Designing a minibinder against plant spermine synthase

This site poses a problem of mixed chemistry. A binder must satisfy exposed backbone amides and carbonyls along a strand, cover hydrophobic side chains, and accommodate the charged groups around them. The target is spermine synthase from Pentapetalae, possibly only one domain of it, and the binder has 78 residues. Every structure and binding outcome here is a prediction, and nothing has been measured.

Target sequence: MGDISCSNGISSGNGVNGKSHSSLNGYRKSCWYEEEIEENLRWCFALNSILHTGASQYQDIALLDTKPFGKALVIDGKLQSAEVDEFIYHESLVHPAFLHHSSPKTVFIMGGGEGSTAREILRHKTVEKVVMCDIDEEVVEFCKAYLVVNREAFCDPRLEVIINDARAELENWKGVL

Starting binder: MLLLERELEKYEAFAESIAEMLREKFGDDVKIIPVGGLPYIIFGDVIVIPDGFDDDNSFTSASSLRRAFRLRLLRRLR

Predicted complex (target, then binder):
């Protein structure tokens, strides 16, 4: 689970992180994000600020301005995507399917409330409909509001956002083959 | 590469579970196509992409898969 810690001024050196830096008003504030990614392995990186936070009945959401990765989306203390490299993941997730299927018309995204998967799908002009089915309306609204790179995708008339369990939505899917 | 492979196995199992459910409704035309090692569920004019990190079915491996993918790519770009 990820943690955000900040310190003001110079620490005594007896703390866990050993040292810190003062903040902007004549001394530097040092804020770090840290996450255990597996047993005995953590990573951490410095923050410029915490841009936005939110919560739902399912999960906590944050958008962090990070020094090494640009803006980063964190959900339940786990880094989901970062500005500098999210396109690599989303392009790799989406575009190979379109090389394999000659003329897909409908894409159903299970989850994807960040909007980046839909953004990449919508680059394909043969696509007539994209269904994004995410259980968490707060994640969708948070990302729509704050992930500027995806605002055009959220406004695309081919995109339908459904708030539901995606497995249940597929079980009741009334689409035509 | 063991971490990525392990996460891909979990992702493939999830995709197969969804494909089996869809076959009960839409018949045997539901296929999983592994392109570049990523499973895609395809039937008719439809592609289904599992991108639900941290959904209620406890499939946190999708989040771990994204992380393993990113760490590998960042290391190669250095």
């Amino acid at each position: 689970m990820g943690d955000i810690s900040c310190s003001n001024g110079i620490s005594s050196g007896n703390g866990v992180n050993g040292k810190s830096h003062s903040s902007l008003n004549g001394y530097r504030k040092s804020c770090w994000y840290e996450e255990e990614i597996e047993e005995n392995l953590r990573w951490c990186f410095a923050l410029n600020s915490i841009l936005h936070t939110g919560a739902s009945q399912y999960q906590d959401i944050a958008l962090l301005d990070t020094k090494p990765f640009g803006k980063a989306l964190v959900i339940d203390g786990k880094l989901q995507s970062a500005e500098v490299d999210e396109f690599i993941y989303h392009e790799s997730l989406v575009h190979p399917a379109f090389l394999h299927h000659s003329s897909p018309k409908t894409v159903f995204i299970m989850g994807g409330g960040e909007g980046s998967t839909a953004r990449e799908i919508l680059r394909h002009k043969t696509v007539e409909k994209v269904v994004m089915c995410d259980i968490d309306e707060e994640v969708v609204e948070f990302c729509k509001a704050y992930l500027v790179v995806n605002r055009e995708a959220f406004c695309d008339p081919r995109l339908e956002v459904i708030i539901n369990d995606a497995r249940a939505e597929l079980e009741n899917w009334k689409g035509v083959l | 590469m063991l971490l990525l492979e392990r996460e891909l196995e979990k992702y493939e199992a999830f995709a197969e579970s969804i494909a089996e459910m869809l076959r009960e409704k839409f018949g045997d035309d539901v296929k999983i196509i592994p392109v570049g090692g990523l499973p895609y569920i395809i039937f008719g004019d439809v592609i289904v992409i599992p991108d639900g990190f941290d959904d209620d079915n406890s499939f946190t491996s999708a989040s771990s898969l994204r992380r393993a993918f990113r760490l590998r790519l960042l290391r190669r770009l250095r």

In the starting model, the binder's third strand pairs with the target's backbone from Thr106 to Met110. Its first helix lies against the target's Arg167, Leu170 and Glu171, while its second reaches the target's Gln80, Asp85 and Tyr89. All edits are made in the binder, and each mutant is built on and compared with the reference, meaning the best design so far.

1. Versus the reference, I42L+D51E+R66I is predicted to bind about equally well. Leu42 keeps the contact with the target's His101. Glu51 retains hydrogen bonds to the target's Met110 and Thr117 but leaves Gly112. Ile66 still touches the target's Tyr89, although a hydrocarbon side chain cannot replace arginine's hydrogen bond to Gln80 or salt bridge to Glu114. These losses have no evident net cost, and the starting design remains the reference.

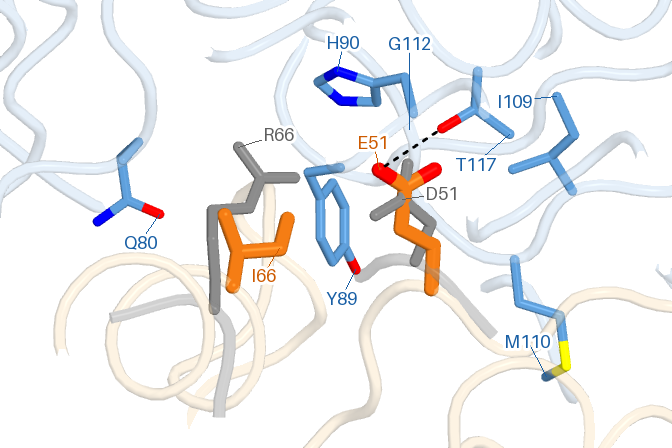
D51E and R66I near the target's Gln80, Tyr89, Met110 and Thr117, with old side chains gray, new ones orange and target residues blue. Only one of the repeated predictions is pictured each time, with dashes for its possible hydrogen bonds; some don't hold up in repeat predictions, and the text doesn't count them.

2. With L3Y, predicted binding holds steady. Leucine and tyrosine alike only graze the target's Glu38 from the first helix, so the ring and hydroxyl seem to find little to do. The edit is dropped.

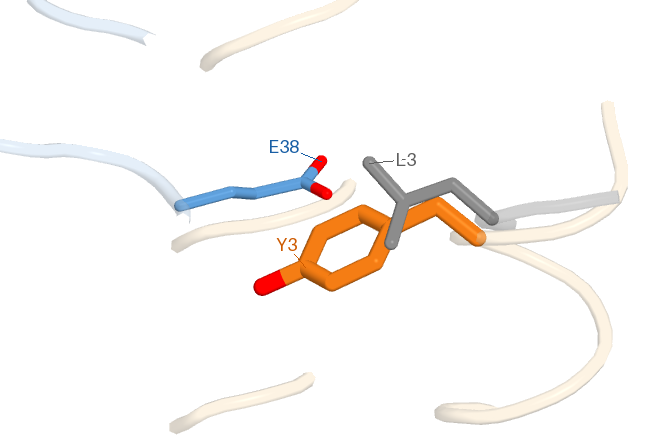
L3Y beside the target's Glu38.

3. The F69L mutant, modelled in complex with the target, seems no different as a binder. In the second helix, the binder's Phe69 rests against the target's Ile88 and Tyr89, whereas leucine keeps only Tyr89. A smaller hydrophobic group apparently suffices, but the reference is unchanged.

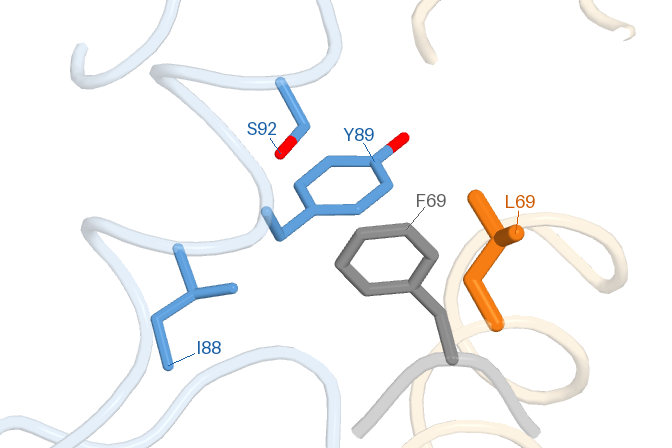
F69L with the target's Ile88, Tyr89 and Ser92.

4. Predicted affinity following L38F turns out higher. Leu38, on the second strand, only brushes the target's Ser92 and Leu93. Phenylalanine settles against both and also reaches Tyr89, so its broad ring plausibly covers helix surface that leucine leaves poorly covered. Elsewhere, the binder's Phe59 gains contact with the target's Tyr58. This mutant becomes the reference.

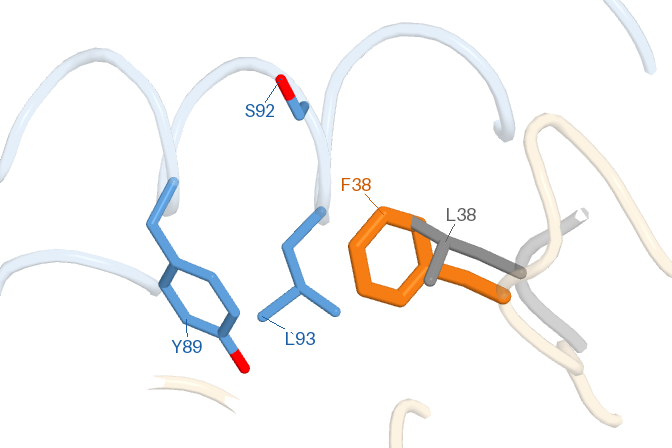
L38F with the target's Tyr89, Ser92 and Leu93.

5. Should F38I+D45S+R66I be adopted, the target is expected to be held about equally tightly. Ile38 touches only the target's Leu93. Ser45 preserves the backbone bonds to the target's Lys105 and Thr106, which need no carboxylate. Ile66 exchanges arginine's polar bonds for contact with the target's Gln80, Ser81 and Tyr89. New contacts from the binder's Ala62 and Arg70 may offset the lost ring, but the effects cannot be separated. None of these edits is kept.

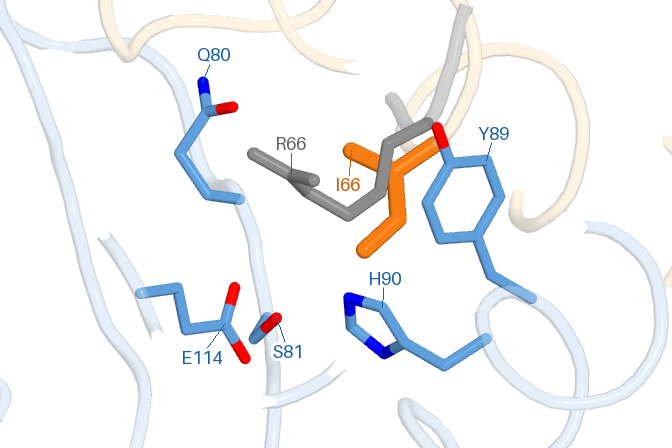
R66I among the target's Gln80, Ser81, Tyr89 and Glu114.

6. By the model's reckoning, L2S+N57G+F59V is a stronger binder than the reference. Position 2 has no lasting contact before or after. In the loop following the third strand, Gly57 makes a backbone hydrogen bond to the target's Arg167 that Asn57 lacks. Position 59 moves from the target's Tyr58 and Ile135 to Met110 and Ala166. Glycine's flexibility and valine's compactness may let the loop reseat itself, though no edit can be credited alone. All three carry forward into the new reference.

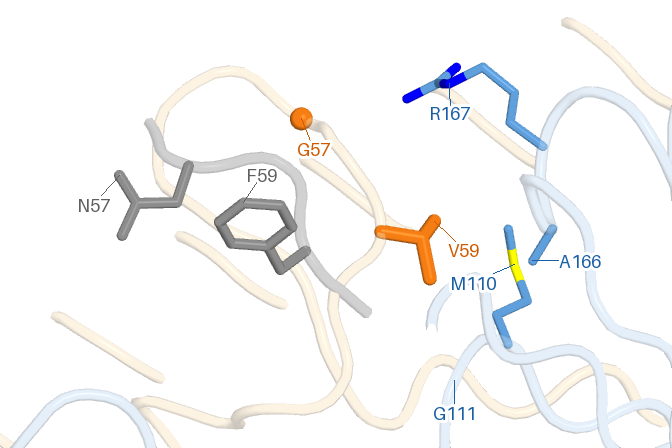
F59V and N57G near the target's Met110, Ala166 and Arg167, with the old binder laid onto the new pose.

7. Versus the reference, R66K is predicted to bind just as well. Lysine keeps the salt bridge to the target's Glu114 and still lies along Gln80 and Tyr89, but loses the hydrogen bonds to Gln80. Together with the isoleucine mutants, this suggests that position 66 is permissive. Arginine stays.

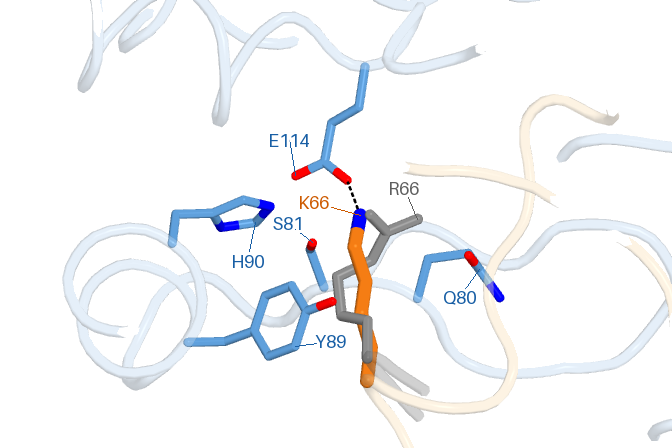
R66K with the target's Gln80, Tyr89 and Glu114.

8. With G52Q, predicted binding weakens. In the reference, Gly52 only skims the target's Met110, and glutamine actually gains a backbone hydrogen bond there. Further along the loop, however, Gly57 loses its bond to the target's Arg167, and Ser61 lets go of the target's Gln59 and Val139. A side chain at 52 probably disturbs the loop's shape, so glycine is retained.

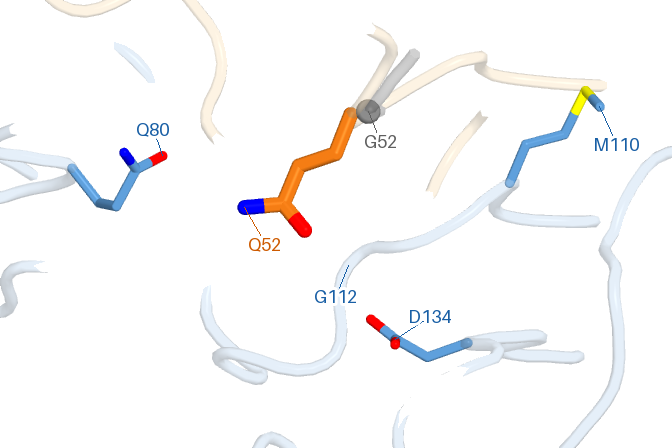
G52Q near the target's Met110, Gly112 and Asp134.

9. The V35I mutant, modelled on the target, appears to bind much like the reference. Both residues sit on the first strand against the target's Pro96 and His100. The extra carbon finds no new partner, and valine stays.

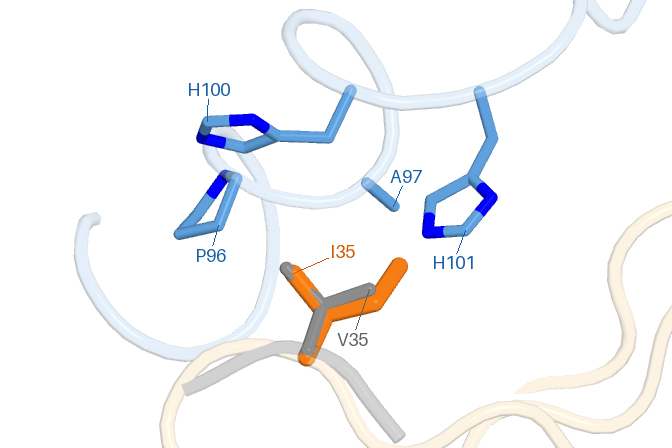
V35I with the target's Pro96 and His100.

10. Predicted affinity following V46I+F69G+L74V turns out lower. Ile46, on the third strand, keeps the target's Trp173 and adds Leu177. In the second helix, Gly69 gives up the target's Ile88 and Tyr89, and Val74 gives up the target's Trp43 and Phe69. Lost hydrophobic cover is a likely cause, and glycine and valine are also poorer helix formers than the residues they replace. The blame cannot be apportioned, and the mutant is discarded.

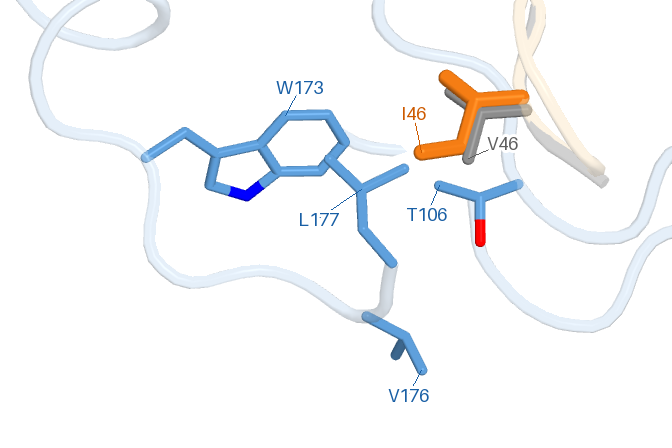
V46I with the target's Trp173, Val176 and Leu177.

11. Should R70Q+L71E+L73M be adopted, the modelled hold on the target stays about as tight. All three lie in the second helix. Gln70 replaces the salt bridge to the target's Asp85 with a hydrogen bond, and trades contact with the target's Phe69 and Leu79 for Ser81. Glu71 keeps the target's Ile37 and adds Trp43, while Met73 keeps Ile88. Such substitute contacts may explain the tolerance. The reference stands.

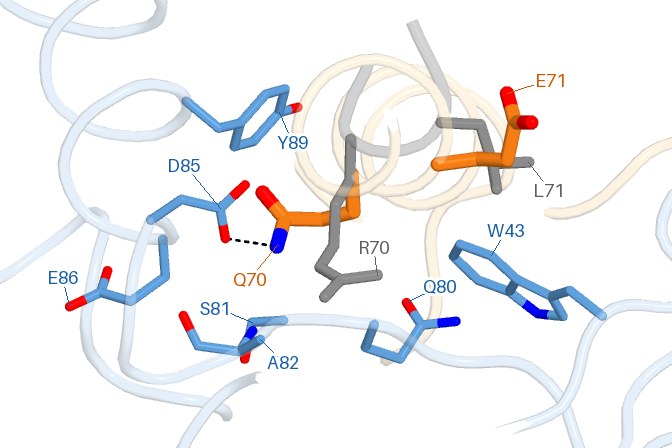
R70Q and L71E near the target's Trp43, Ser81 and Asp85.

12. By the model's reckoning, V35H binds as well as the reference. Histidine preserves valine's contacts with the target's Pro96 and His100, and adds a hydrogen bond to His100. That bond may only repay the cost of removing water from the polar groups. The edit is not kept.

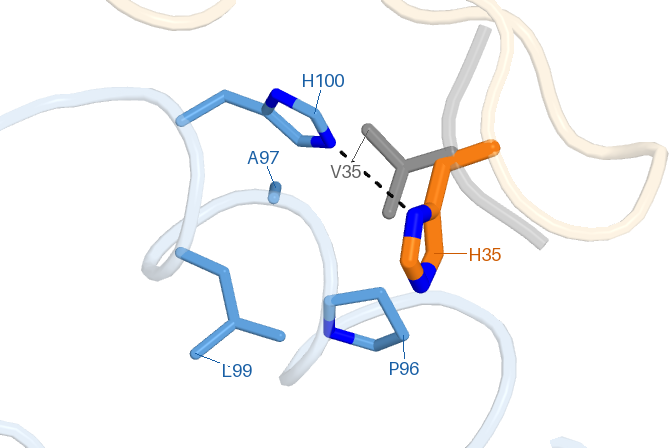
V35H with the target's Pro96 and His100.

13. Versus the reference, F26I is expected to bind comparably. Phe26, in the first helix, touches the target's Leu177, while isoleucine touches neighbouring Val176. One hydrophobic contact seems to substitute for the other, and phenylalanine stays.

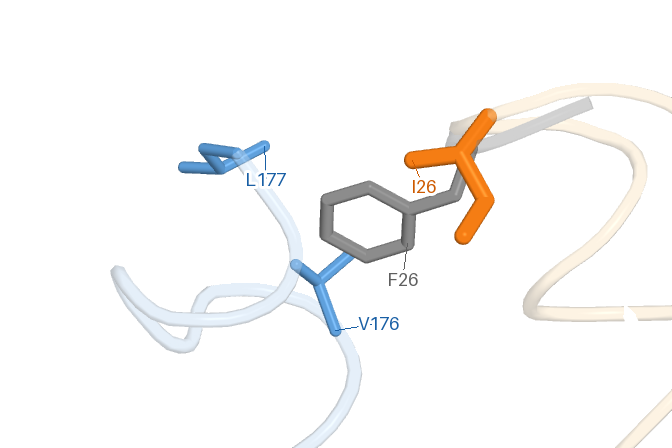
F26I beside the target's Val176 and Leu177.

14. With M21I+F38L+P39K, computed binding weakens. Met21, in the first helix, spans the target's Arg167, Leu170 and Glu171, but the shorter isoleucine misses Leu170. Leu38 keeps the target's Leu93 and loses Tyr89 and Ser92. Neither proline nor lysine at 39 has a persistent target contact. Undoing the favorable L38F edit probably contributes, although the other edits may too. The mutant is set aside.

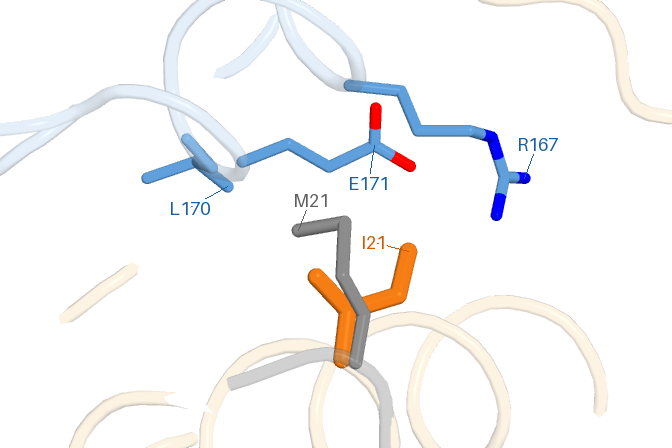
M21I with the target's Arg167, Leu170 and Glu171.

15. The M21H+I49V+S63N mutant, modelled in complex with the target, is seemingly a far weaker binder. His21 retains only the target's Glu171, losing Arg167 and Leu170. Val49 keeps the third strand's backbone pairing and touches the target's Leu93, but no longer reaches Val107. Asn63 keeps serine's backbone bond to the target's Gln80 and adds a hydrogen bond to Tyr89. Thinner hydrophobic contact in two places plausibly outweighs that gain, though no edit is isolated. None carries forward.

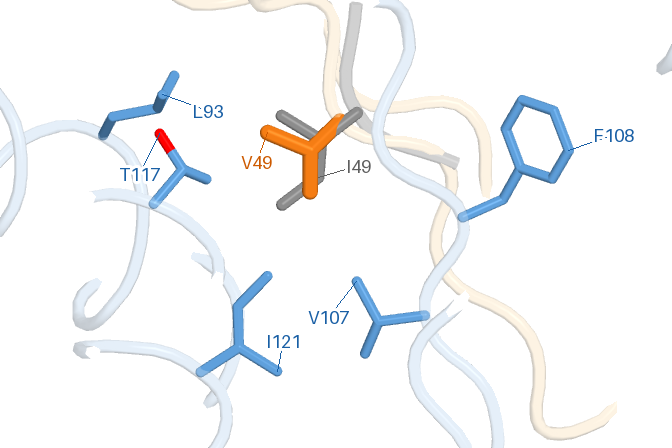
I49V with the target's Leu93, Val107 and Phe108.

16. Predicted affinity following I18V turns out essentially unchanged. In the first helix, the shorter valine keeps the target's Met110 but loses Arg167. The binder's Gly57 also loses its bond to the target's Arg167, which suggests that this bond is dispensable. Isoleucine stays.

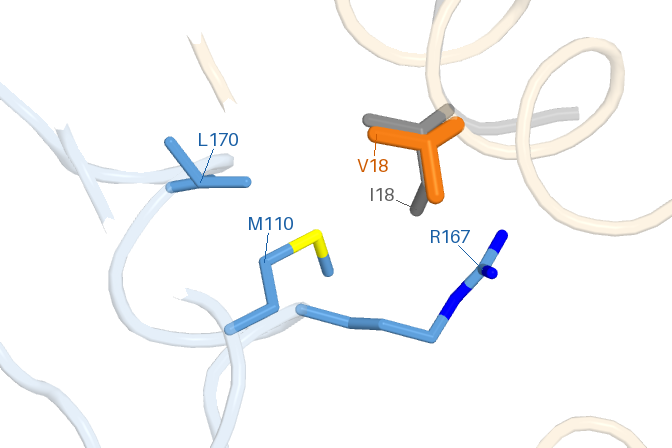
I18V with the target's Met110, Arg167 and Leu170.

17. Should D51H be adopted, the target is predicted to be held equally tightly. Just past the third strand, histidine keeps aspartate's hydrogen bonds to the target's Met110 and Thr117 and its contact with Gly112, but loses Ile109. The negative charge therefore seems unnecessary. The reference is unchanged.

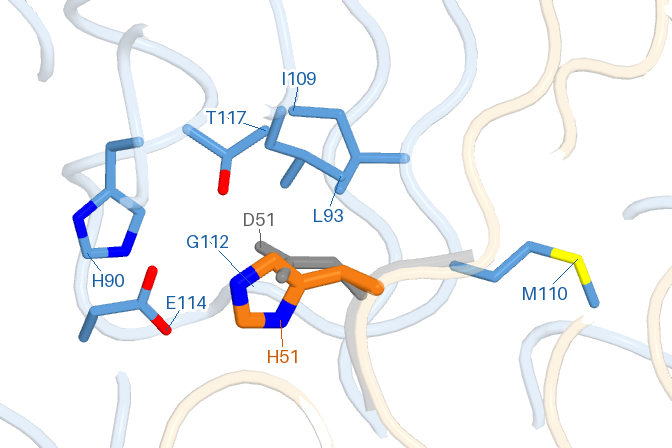
D51H among the target's Ile109, Met110, Gly112 and Thr117.

The best design overall is mutant 6, which carries L2S+L38F+N57G+F59V relative to the start. It is predicted to bind far better than the starting design, and its interface is modelled with confidence.

Final binder: MSLLERELEKYEAFAESIAEMLREKFGDDVKIIPVGGFPYIIFGDVIVIPDGFDDDGSVTSASSLRRAFRLRLLRRLR

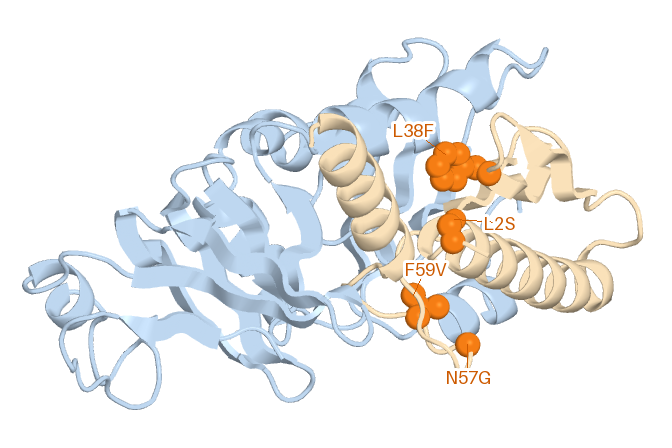
The final complex, with the target pale blue, the binder pale orange and side chains that differ from the start as orange spheres.

The predictions favor a paired strand surrounded by close hydrophobic contact. Binder residues 45, 47, 49 and 51 bond through their backbone to the target between Lys105 and Met110, while Val48 covers the target's Phe108, Met110 and Leu170. The clearest side-chain preference is phenylalanine over leucine at 38, against the target's Tyr89, Ser92 and Leu93. In the loop, the models favor glycine at 52 and, on evidence from combined edits, glycine at 57 with valine at 59. Combined edits also support keeping methionine at 21 to reach the target's Leu170, isoleucine at 49 to reach its Val107, and sizeable hydrophobic residues at 69 and 74.

The models are more relaxed about charge: mutants that remove it at 45, 51, 66 or 70 match their references, and positions 3, 18, 26 and 35 accept the replacements tried. What the predictions argue against is putting glutamine in place of the loop glycine at 52, or stripping hydrophobic contact from several positions at once. An added hydrogen bond is not, by itself, a reason to expect tighter binding.